# Substitutions in a minibinder against a DSBA-like protein

The target is a DSBA-like thioredoxin domain-containing protein from Pseudomonadota.

Target sequence: MAAQKILYLFDPLCGWCYSVSDGISKLAQTADVKFVPTGLFCRDKIMSPDWAEHAWENDRRIAKLTGLPFSENYRQNILQQPTNFNSFALVQALTAVQTTEPAREPEALRAFQKARYEEGLDTAKLDVLADVLRQIGCQQAVGILKDRATEQLAKQRIADGANLAQQFGVSGVPFVVEETGQGWRQIRTESLW

Starting binder sequence: KVDYSNEGEVMKAYKERIKEVAKELGISEDEVYVKLVFLGTNPDEAVLQKYKTVEELKAFIQQ

Predicted complex (target, then binder):
Amino acid sequence: MAAQKILYLFDPLCGWCYSVSDGISKLAQTADVKFVPTGLFCRDKIMSPDWAEHAWENDRRIAKLTGLPFSENYRQNILQQPTNFNSFALVQALTAVQTTEPAREPEALRAFQKARYEEGLDTAKLDVLADVLRQIGCQQAVGILKDRATEQLAKQRIADGANLAQQFGVSGVPFVVEETGQGWRQIRTESLW
Amino acid sequence: KVDYSNEGEVMKAYKERIKEVAKELGISEDEVYVKLVFLGTNPDEAVLQKYKTVEELKAFIQQ
Repeated sequence: MAAQKILYLFDPLCGWCYSVSDGISKLAQTADVKFVPTGLFCRDKIMSPDWAEHAWENDRRIAKLTGLPFSENYRQNILQQPTNFNSFALVQALTAVQTTEPAREPEALRAFQKARYEEGLDTAKLDVLADVLRQIGCQQAVGILKDRATEQLAKQRIADGANLAQQFGVSGVPFVVEETGQGWRQIRTESLW
Repeated sequence: KVDYSNEGEVMKAYKERIKEVAKELGISEDEVYVKLVFLGTNPDEAVLQKYKTVEELKAFIQQ
């Protein structure tokens, strides 16, 4: 029996992608889920009071819908500081996991989201991500994390993901599609809560 | 008119547009946000840049 094939278009700093993360992890247990980073937030954006307020309002909305945590440490250390909202380091770290232990990429993403939203750690920094990878036992990924080859693979994944998002006509994430005999069909993401 | 170079004005206009669409459709503001997310649209950027009127946003949500 062939496994269900799924494309998961995401950005690892997107709060709405955090909202479906447990559902995506569960789906990956029985389906072939390809993680497709689209680069939505792969540009430097220094946290401002206006952006922080907007993000916190969405975070509260996500918390109401899902019960997922958004800690006071996250609010104080990430939103209320001039941190850099750039997801490239996260894509690089996820690419290191995909290269060395591809089956663990969903686990790694969820651990990075826990570090950000529950622990208030700045996951835009490679050193922070390396610590998380060590904590969950992804030592091989740590070993290649800062390699130029890993960085180049991350850039390629983002370029491919942005192109795929354009082909689907979507501008935002999460976006989840399953393969059918007639092409790709969107999975209703409320089923992933 | 909204000054699209002013982040605070943009965010305020976005919230007001969501509120009006919710009222016109008879659904909650949360449901409008959810519909935008599940249509594969980043609500903050797509709403602010692409669907600049209530009618444009409403039409997009109802597709």

Every structure and binding outcome here is a computed prediction, not a measurement.

## 1. Asn42Phe

Should Asn42Phe be avoided? Prediction: not necessarily; it is about neutral.

Asn42, in a binder loop, rests against target Leu40. Phenylalanine settles against target Phe41 instead, while binder Tyr14 and Asp44 stop packing against target His54. The new aromatic contact may simply offset those losses. The starting design remains the incumbent, the best design so far.

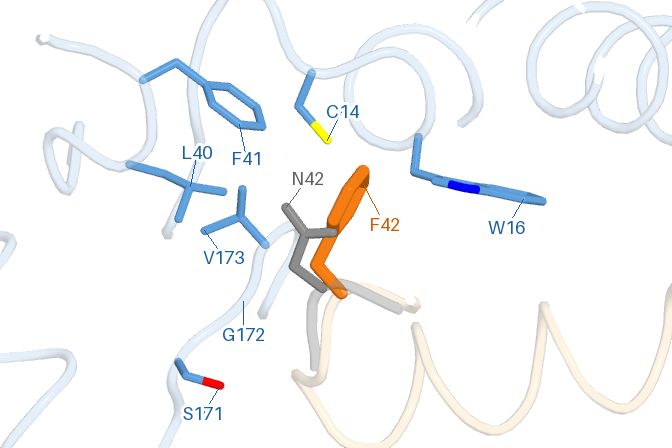
Asn42Phe near target Leu40 and Phe41, with the old side chain gray, the new one orange and target residues blue. Only one of the repeated predictions is pictured each time, with dashes for its possible hydrogen bonds; the discussion ignores those that don't recur across predictions.

## 2. Gly8Lys, Tyr33His and Glu45Trp

Can you tell whether Gly8Lys, Tyr33His and Glu45Trp give the target a stronger partner than the incumbent? Prediction: no, an equivalent one.

In the binder's first helix, position 8 trades a backbone hydrogen bond with target Asp50 for packing against it. In the second, His33 keeps tyrosine's contact with target Arg61, touches target Trp16 and hydrogen-bonds to target Asn58. In the third, Glu45 only grazes target Leu40, whereas tryptophan leans on target Trp51. The added contacts bring no clear net benefit, and the incumbent stays.

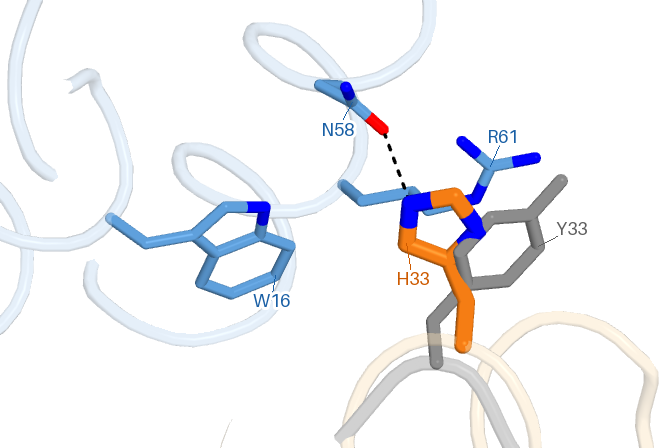
Tyr33His beside target Trp16, Asn58 and Arg61.

## 3. Tyr33Glu

Is the Tyr33Glu mutant a stronger binder than the incumbent? Prediction: no, weaker.

Binder Tyr33 lies against target Arg61, so a negative charge might look attractive here. The mutant cannot be placed reliably, however, so no salt bridge can be claimed. Since histidine is tolerated, albeit alongside other substitutions, the flat guanidinium group of arginine may prefer a ring at this position.

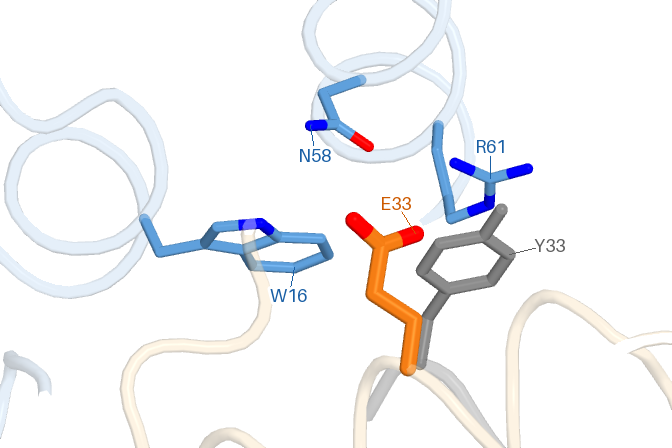
Tyr33Glu laid onto the incumbent's pose, near target Trp16, Asn58 and Arg61.

## 4. Glu7Tyr, Lys15Tyr and Gly40Phe

Do Glu7Tyr, Lys15Tyr and Gly40Phe together improve binding? Prediction: no, they make it worse.

In the incumbent's first helix, Glu7 forms a salt bridge with target Lys45 and a hydrogen bond with target Ser48, while Lys15 pairs with target Glu57. The binder's loop residue Gly40 bonds backbone to backbone with target Ser171 and Gly172. Lost charge pairs or a crowded loop could each hurt, but the mutant's pose is uncertain and the blame cannot be divided.

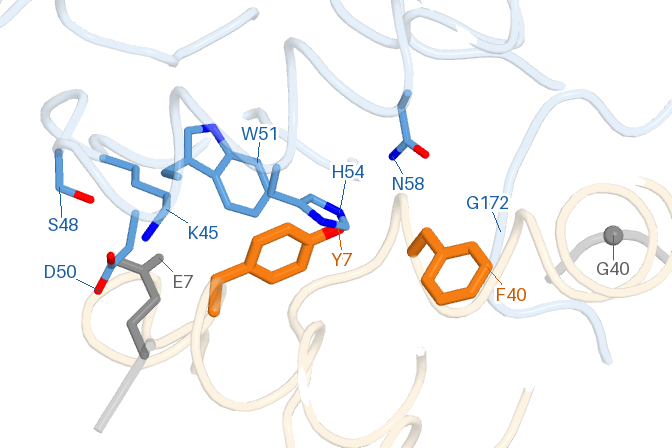
Glu7Tyr and Gly40Phe overlaid on the incumbent's pose, with target Lys45, Ser48, His54 and Gly172.

## 5. Val37Leu

Would swapping the incumbent for the Val37Leu mutant improve our design? Prediction: no, it is a lateral change.

Val37, on the binder's second helix, nestles against target Trp16 and Pro174. Leucine preserves the hydrocarbon character that suits those rings, which may be why it is tolerated, though its own contacts are unresolved. Valine stays.

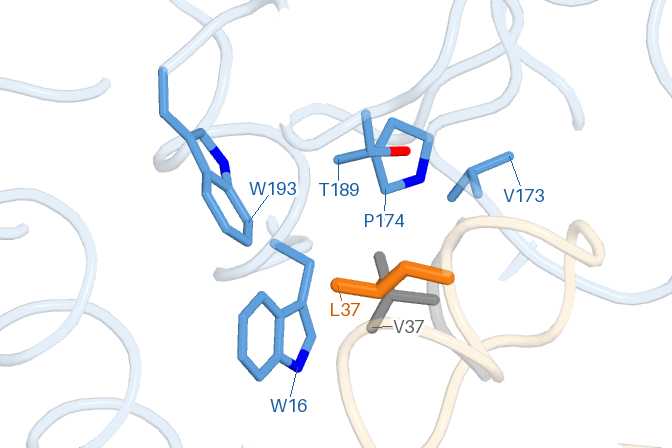
Val37Leu among target Trp16, Pro174, Thr189 and Trp193.

## 6. Gly40Tyr

Should we steer clear of Gly40Tyr? Prediction: yes, binding drops.

This time the loop glycine changes alone. Lacking a side chain, it can come close enough to target Ser171 and Gly172 for the backbones to hydrogen-bond, and it can adopt angles that strain other residues. Tyrosine plausibly blocks that approach or distorts the loop, although there is no dependable pose to show either.

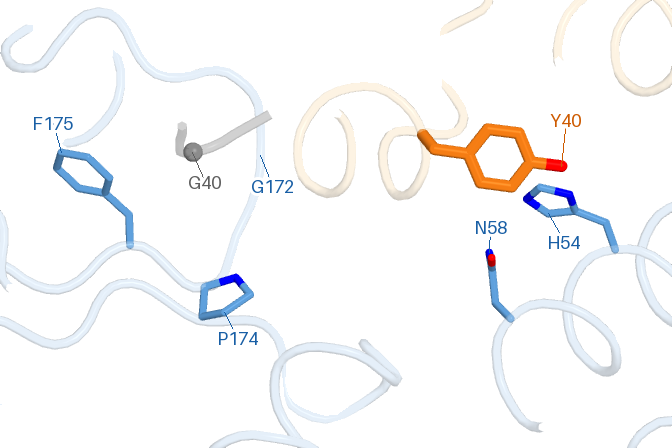
Gly40Tyr superimposed on the incumbent's pose, near target His54, Asn58, Gly172 and Pro174.

## 7. Phe38Asn

Could you judge whether Phe38Asn gives the target a stronger partner than the incumbent? Prediction: yes, a stronger partner.

Phe38, late in the binder's second helix, packs against target Thr189, Glu190 and Trp193. Asparagine retains the backbone hydrogen bond to target Gln186, sits against target Arg188 and Glu190, and hydrogen-bonds to both the backbone and side chain of that glutamate. A small amide seems to suit this polar patch better than a ring, even though binder Asp44 loses its hold on target His54. This mutant becomes the incumbent.

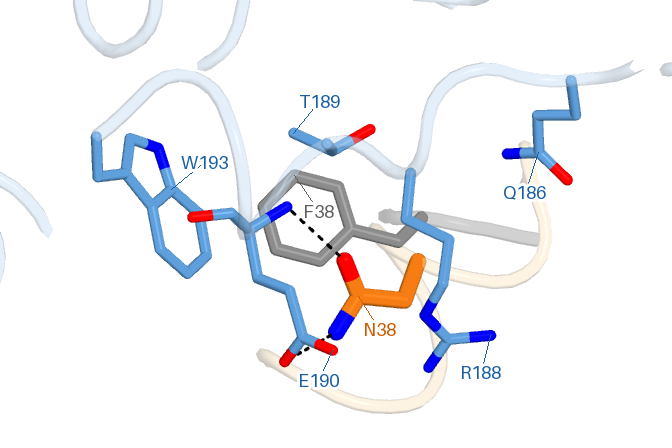
Phe38Asn with target Gln186, Arg188, Thr189, Glu190 and Trp193.

## 8. Asp30Tyr

Is the Asp30Tyr mutant a stronger binder than the new incumbent? Prediction: no, weaker.

Asp30, early in the binder's second helix, forms salt bridges with target Arg61 and Lys64. Where tyrosine would sit is unclear, but a neutral ring cannot replace a carboxylate between these positive charges, and that is the likely cost.

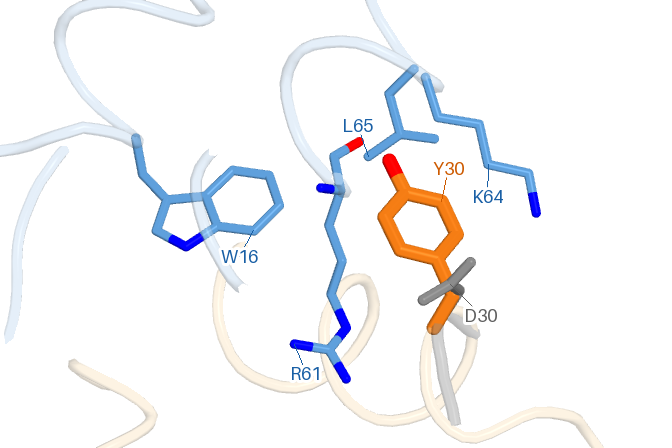
Asp30Tyr laid onto the incumbent's pose, beside target Arg61, Lys64 and Leu65.

## 9. Ala46Gly

Does Ala46Gly improve binding to the target? Prediction: no, it is roughly neutral.

Ala46, in the binder's third helix, only brushes target Ser171, and glycine makes no lasting contact. Binder Val34 also slips away from target Leu65. Neither contact appears to matter much, and the incumbent is unchanged.

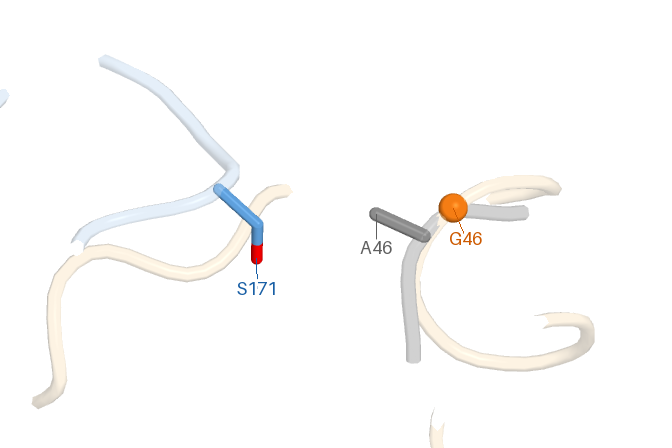
Ala46Gly near target Ser171.

## 10. Glu7Leu, Val37Asn and Asn38Asp

Would we gain by trading the incumbent for a mutant with Glu7Leu, Val37Asn and Asn38Asp? Prediction: no, it is a setback.

Leu7 cannot form glutamate's salt bridge with target Lys45. Asn37 puts a polar group where valine meets target Trp16 and Thr189. Asp38 replaces an amide bonded to target Glu190 with a charge that could repel it. Any of these might contribute, and the mutant's placement is too uncertain to choose among them.

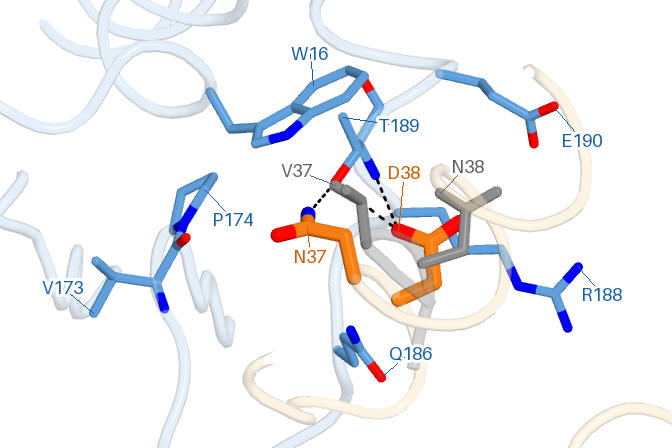
Asn38Asp and Val37Asn with target Trp16, Pro174, Thr189 and Glu190.

## 11. Tyr33Trp, Gly40Phe and Asp44His

Should the combination of Tyr33Trp, Gly40Phe and Asp44His be avoided? Prediction: yes, binding drops sharply.

In the incumbent, Tyr33 rests on target Arg61, Gly40 bonds to the backbone of target Gly172, and Asp44, in the third helix, skims target Phe41 and His54. No trustworthy pose emerges for the mutant. Bulk at position 40 is a natural suspect, given Gly40Tyr, but the other substitutions may share in the large loss.

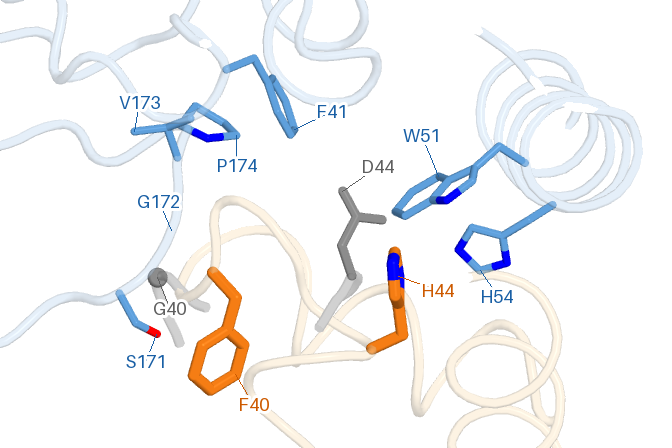
Gly40Phe and Asp44His overlaid on the incumbent's pose, with target Phe41, His54, Ser171 and Gly172.

## 12. Glu7Tyr, Val37Tyr and Asn38Arg

Can you work out whether Glu7Tyr, Val37Tyr and Asn38Arg give the target a stronger partner? Prediction: no, a far weaker one.

The mutant's geometry is unsettled, so we must reason from the incumbent. Tyr7 gives up the charge pairing with target Lys45, Tyr37 may be too large for valine's place against target Trp16 and Thr189, and Arg38 may be too long to reproduce asparagine's hydrogen bonds with target Glu190. Their separate effects are unknown.

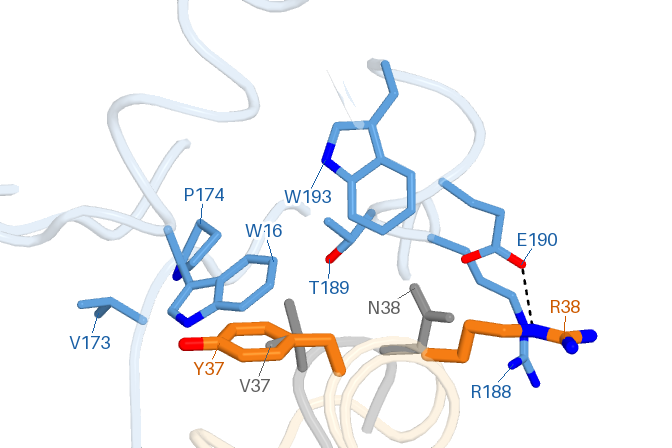
Asn38Arg and Val37Tyr among target Trp16, Arg188, Thr189 and Glu190.

## 13. Met11Phe, Thr41Gln and Lys52Pro

Is the mutant carrying Met11Phe, Thr41Gln and Lys52Pro a stronger binder than the incumbent? Prediction: no, equivalent.

In the binder's first helix, Phe11 keeps methionine's packing against target Trp51 and His54 and extends it to target Asp50. In the binder's loops, Gln41 turns a glancing contact with target Ser171 into a hydrogen bond, while position 52 has no consistent target contact before or after. Binder Asp44, Glu45 and Leu48 also gain contacts with target Asn58, Leu40 and Phe41, respectively. These gains do not explain the flat result, and the mutant is set aside.

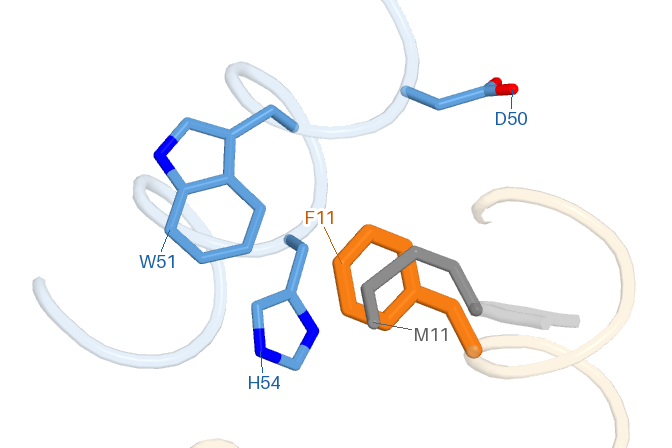
Met11Phe beside target Asp50, Trp51 and His54.

## 14. Glu29Trp, Thr41Asn and Ala46Met

Does combining Glu29Trp, Thr41Asn and Ala46Met improve binding? Prediction: no, it makes binding much worse.

All three original residues are peripheral: Glu29, in the second helix, hardly reaches target Arg61, Thr41 grazes target Ser171 and Gly172, and Ala46 brushes the same serine. Such light contacts do not account for so large a loss, and the mutant offers no reliable pose to inspect.

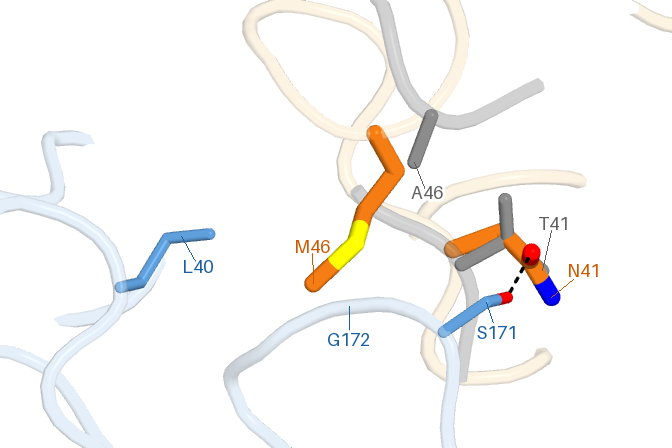
Thr41Asn and Ala46Met near target Leu40, Ser171 and Gly172.

## 15. Glu7Arg

Would replacing the incumbent with the Glu7Arg mutant improve our design? Prediction: no, it is a setback.

Binder Glu7 pairs with target Lys45 and lies against target Trp51. Arginine loses both interactions and brings a positive charge close to that lysine. Binder Met11 also loses touch with target Trp51, though binder Lys15 gains packing against target His54. Charge reversal is the likely cause, consistent with the poorer predictions for every other mutant lacking Glu7.

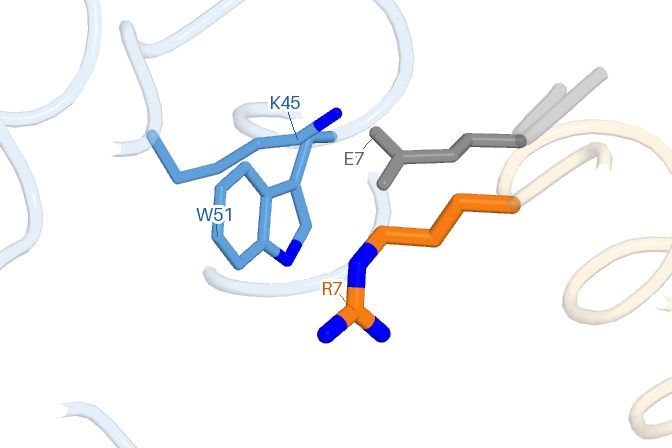
Glu7Arg beside target Lys45 and Trp51.

## 16. Met11Phe

Should Met11Phe on its own be avoided? Prediction: no, it boosts binding.

Phe11 again adds target Asp50 to methionine's contacts with target Trp51 and His54, and a rigid ring plausibly fits these aromatic neighbors better than a flexible chain. Binder Tyr33 now reaches target Trp16, and binder Asp44 packs and hydrogen-bonds with target His54, although binder Gly40 loses its bond to target Gly172. The contrast with mutant 13 suggests that Thr41Gln, Lys52Pro or both mask the benefit there. Met11Phe joins Phe38Asn in the incumbent.

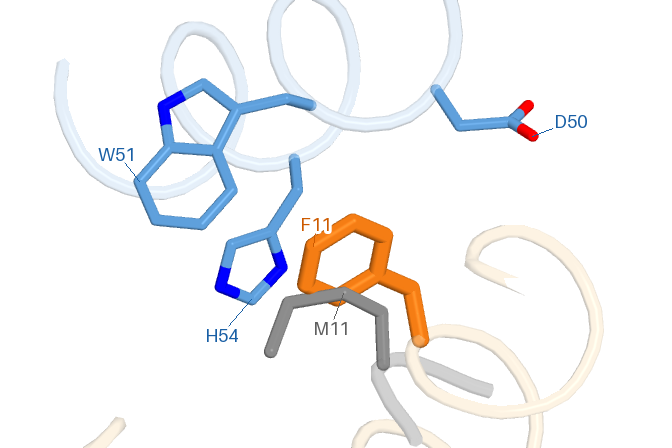
Met11Phe with target Asp50, Trp51 and His54.

## 17. Tyr14His, Leu39Lys and Asp44Pro

Could you say whether Tyr14His, Leu39Lys and Asp44Pro give the target a stronger partner than the incumbent? Prediction: yes, a far stronger partner.

In the binder's first helix, Tyr14 packs against target His54, whereas His14 has no steady partner. In the second, position 39 exchanges a faint contact with target Gln186 for one with target Val170. Pro44 keeps aspartate's packing against target His54 but loses the hydrogen bond.

Elsewhere, binder Asp30 gains packing against target Leu65, and binder Asn38 and Gly40 gain hydrogen bonds to target Thr189 and Ser171, respectively. Binder Gly8, Tyr33 and Val34 lose their respective contacts with target Asp50, Trp16 and Leu65. Proline may stiffen the start of the third helix and steady the adjacent loop, but the contacts do not explain so large a gain, and no substitution can take sole credit. All three are carried forward.

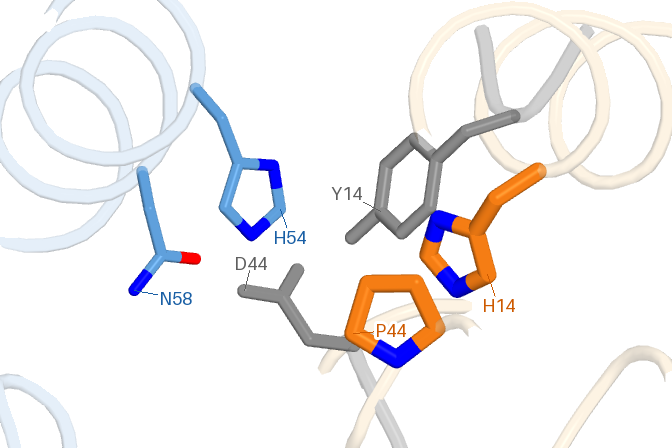
Asp44Pro and Tyr14His near target His54 and Asn58.

## What does this target want from a binder?

The best design overall is mutant 17, which carries Met11Phe, Tyr14His, Phe38Asn, Leu39Lys and Asp44Pro. It is predicted to bind far better than the start, with a confidently modelled interface.

Final binder sequence: KVDYSNEGEVFKAHKERIKEVAKELGISEDEVYVKLVNKGTNPPEAVLQKYKTVEELKAFIQQ

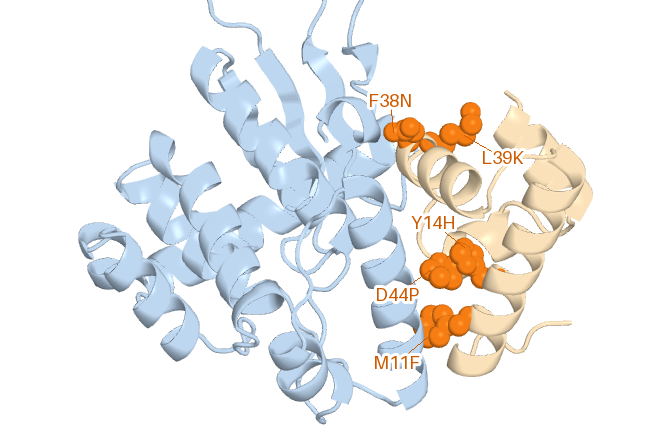
The whole final complex, with the target pale blue, the binder pale orange and side chains that differ from the start as orange spheres.

The predictions favor complementary charges: binder Glu7 facing target Lys45, and binder Asp30 facing target Arg61 and Lys64. Binder Lys15 also pairs with target Glu57, though it is never changed alone.

For packing, they favor phenylalanine at binder position 11 against target Trp51 and His54, a ring at 33 against target Arg61, and a modest aliphatic side chain at 37 against target Trp16 and Pro174. At 38 they prefer asparagine, hydrogen-bonded to target Thr189 and Glu190, and at 40 glycine, paired with the backbone of target Ser171 and Gly172. Binder His14, Lys39 and Pro44 are supported only as a set.

The predictions argue against a positive charge at binder position 7, an aromatic replacement for the acid at 30, glutamate at 33 and bulky rings at 40. They also caution against judging a mutant by added contacts alone, since a busier interface can leave predicted binding unchanged.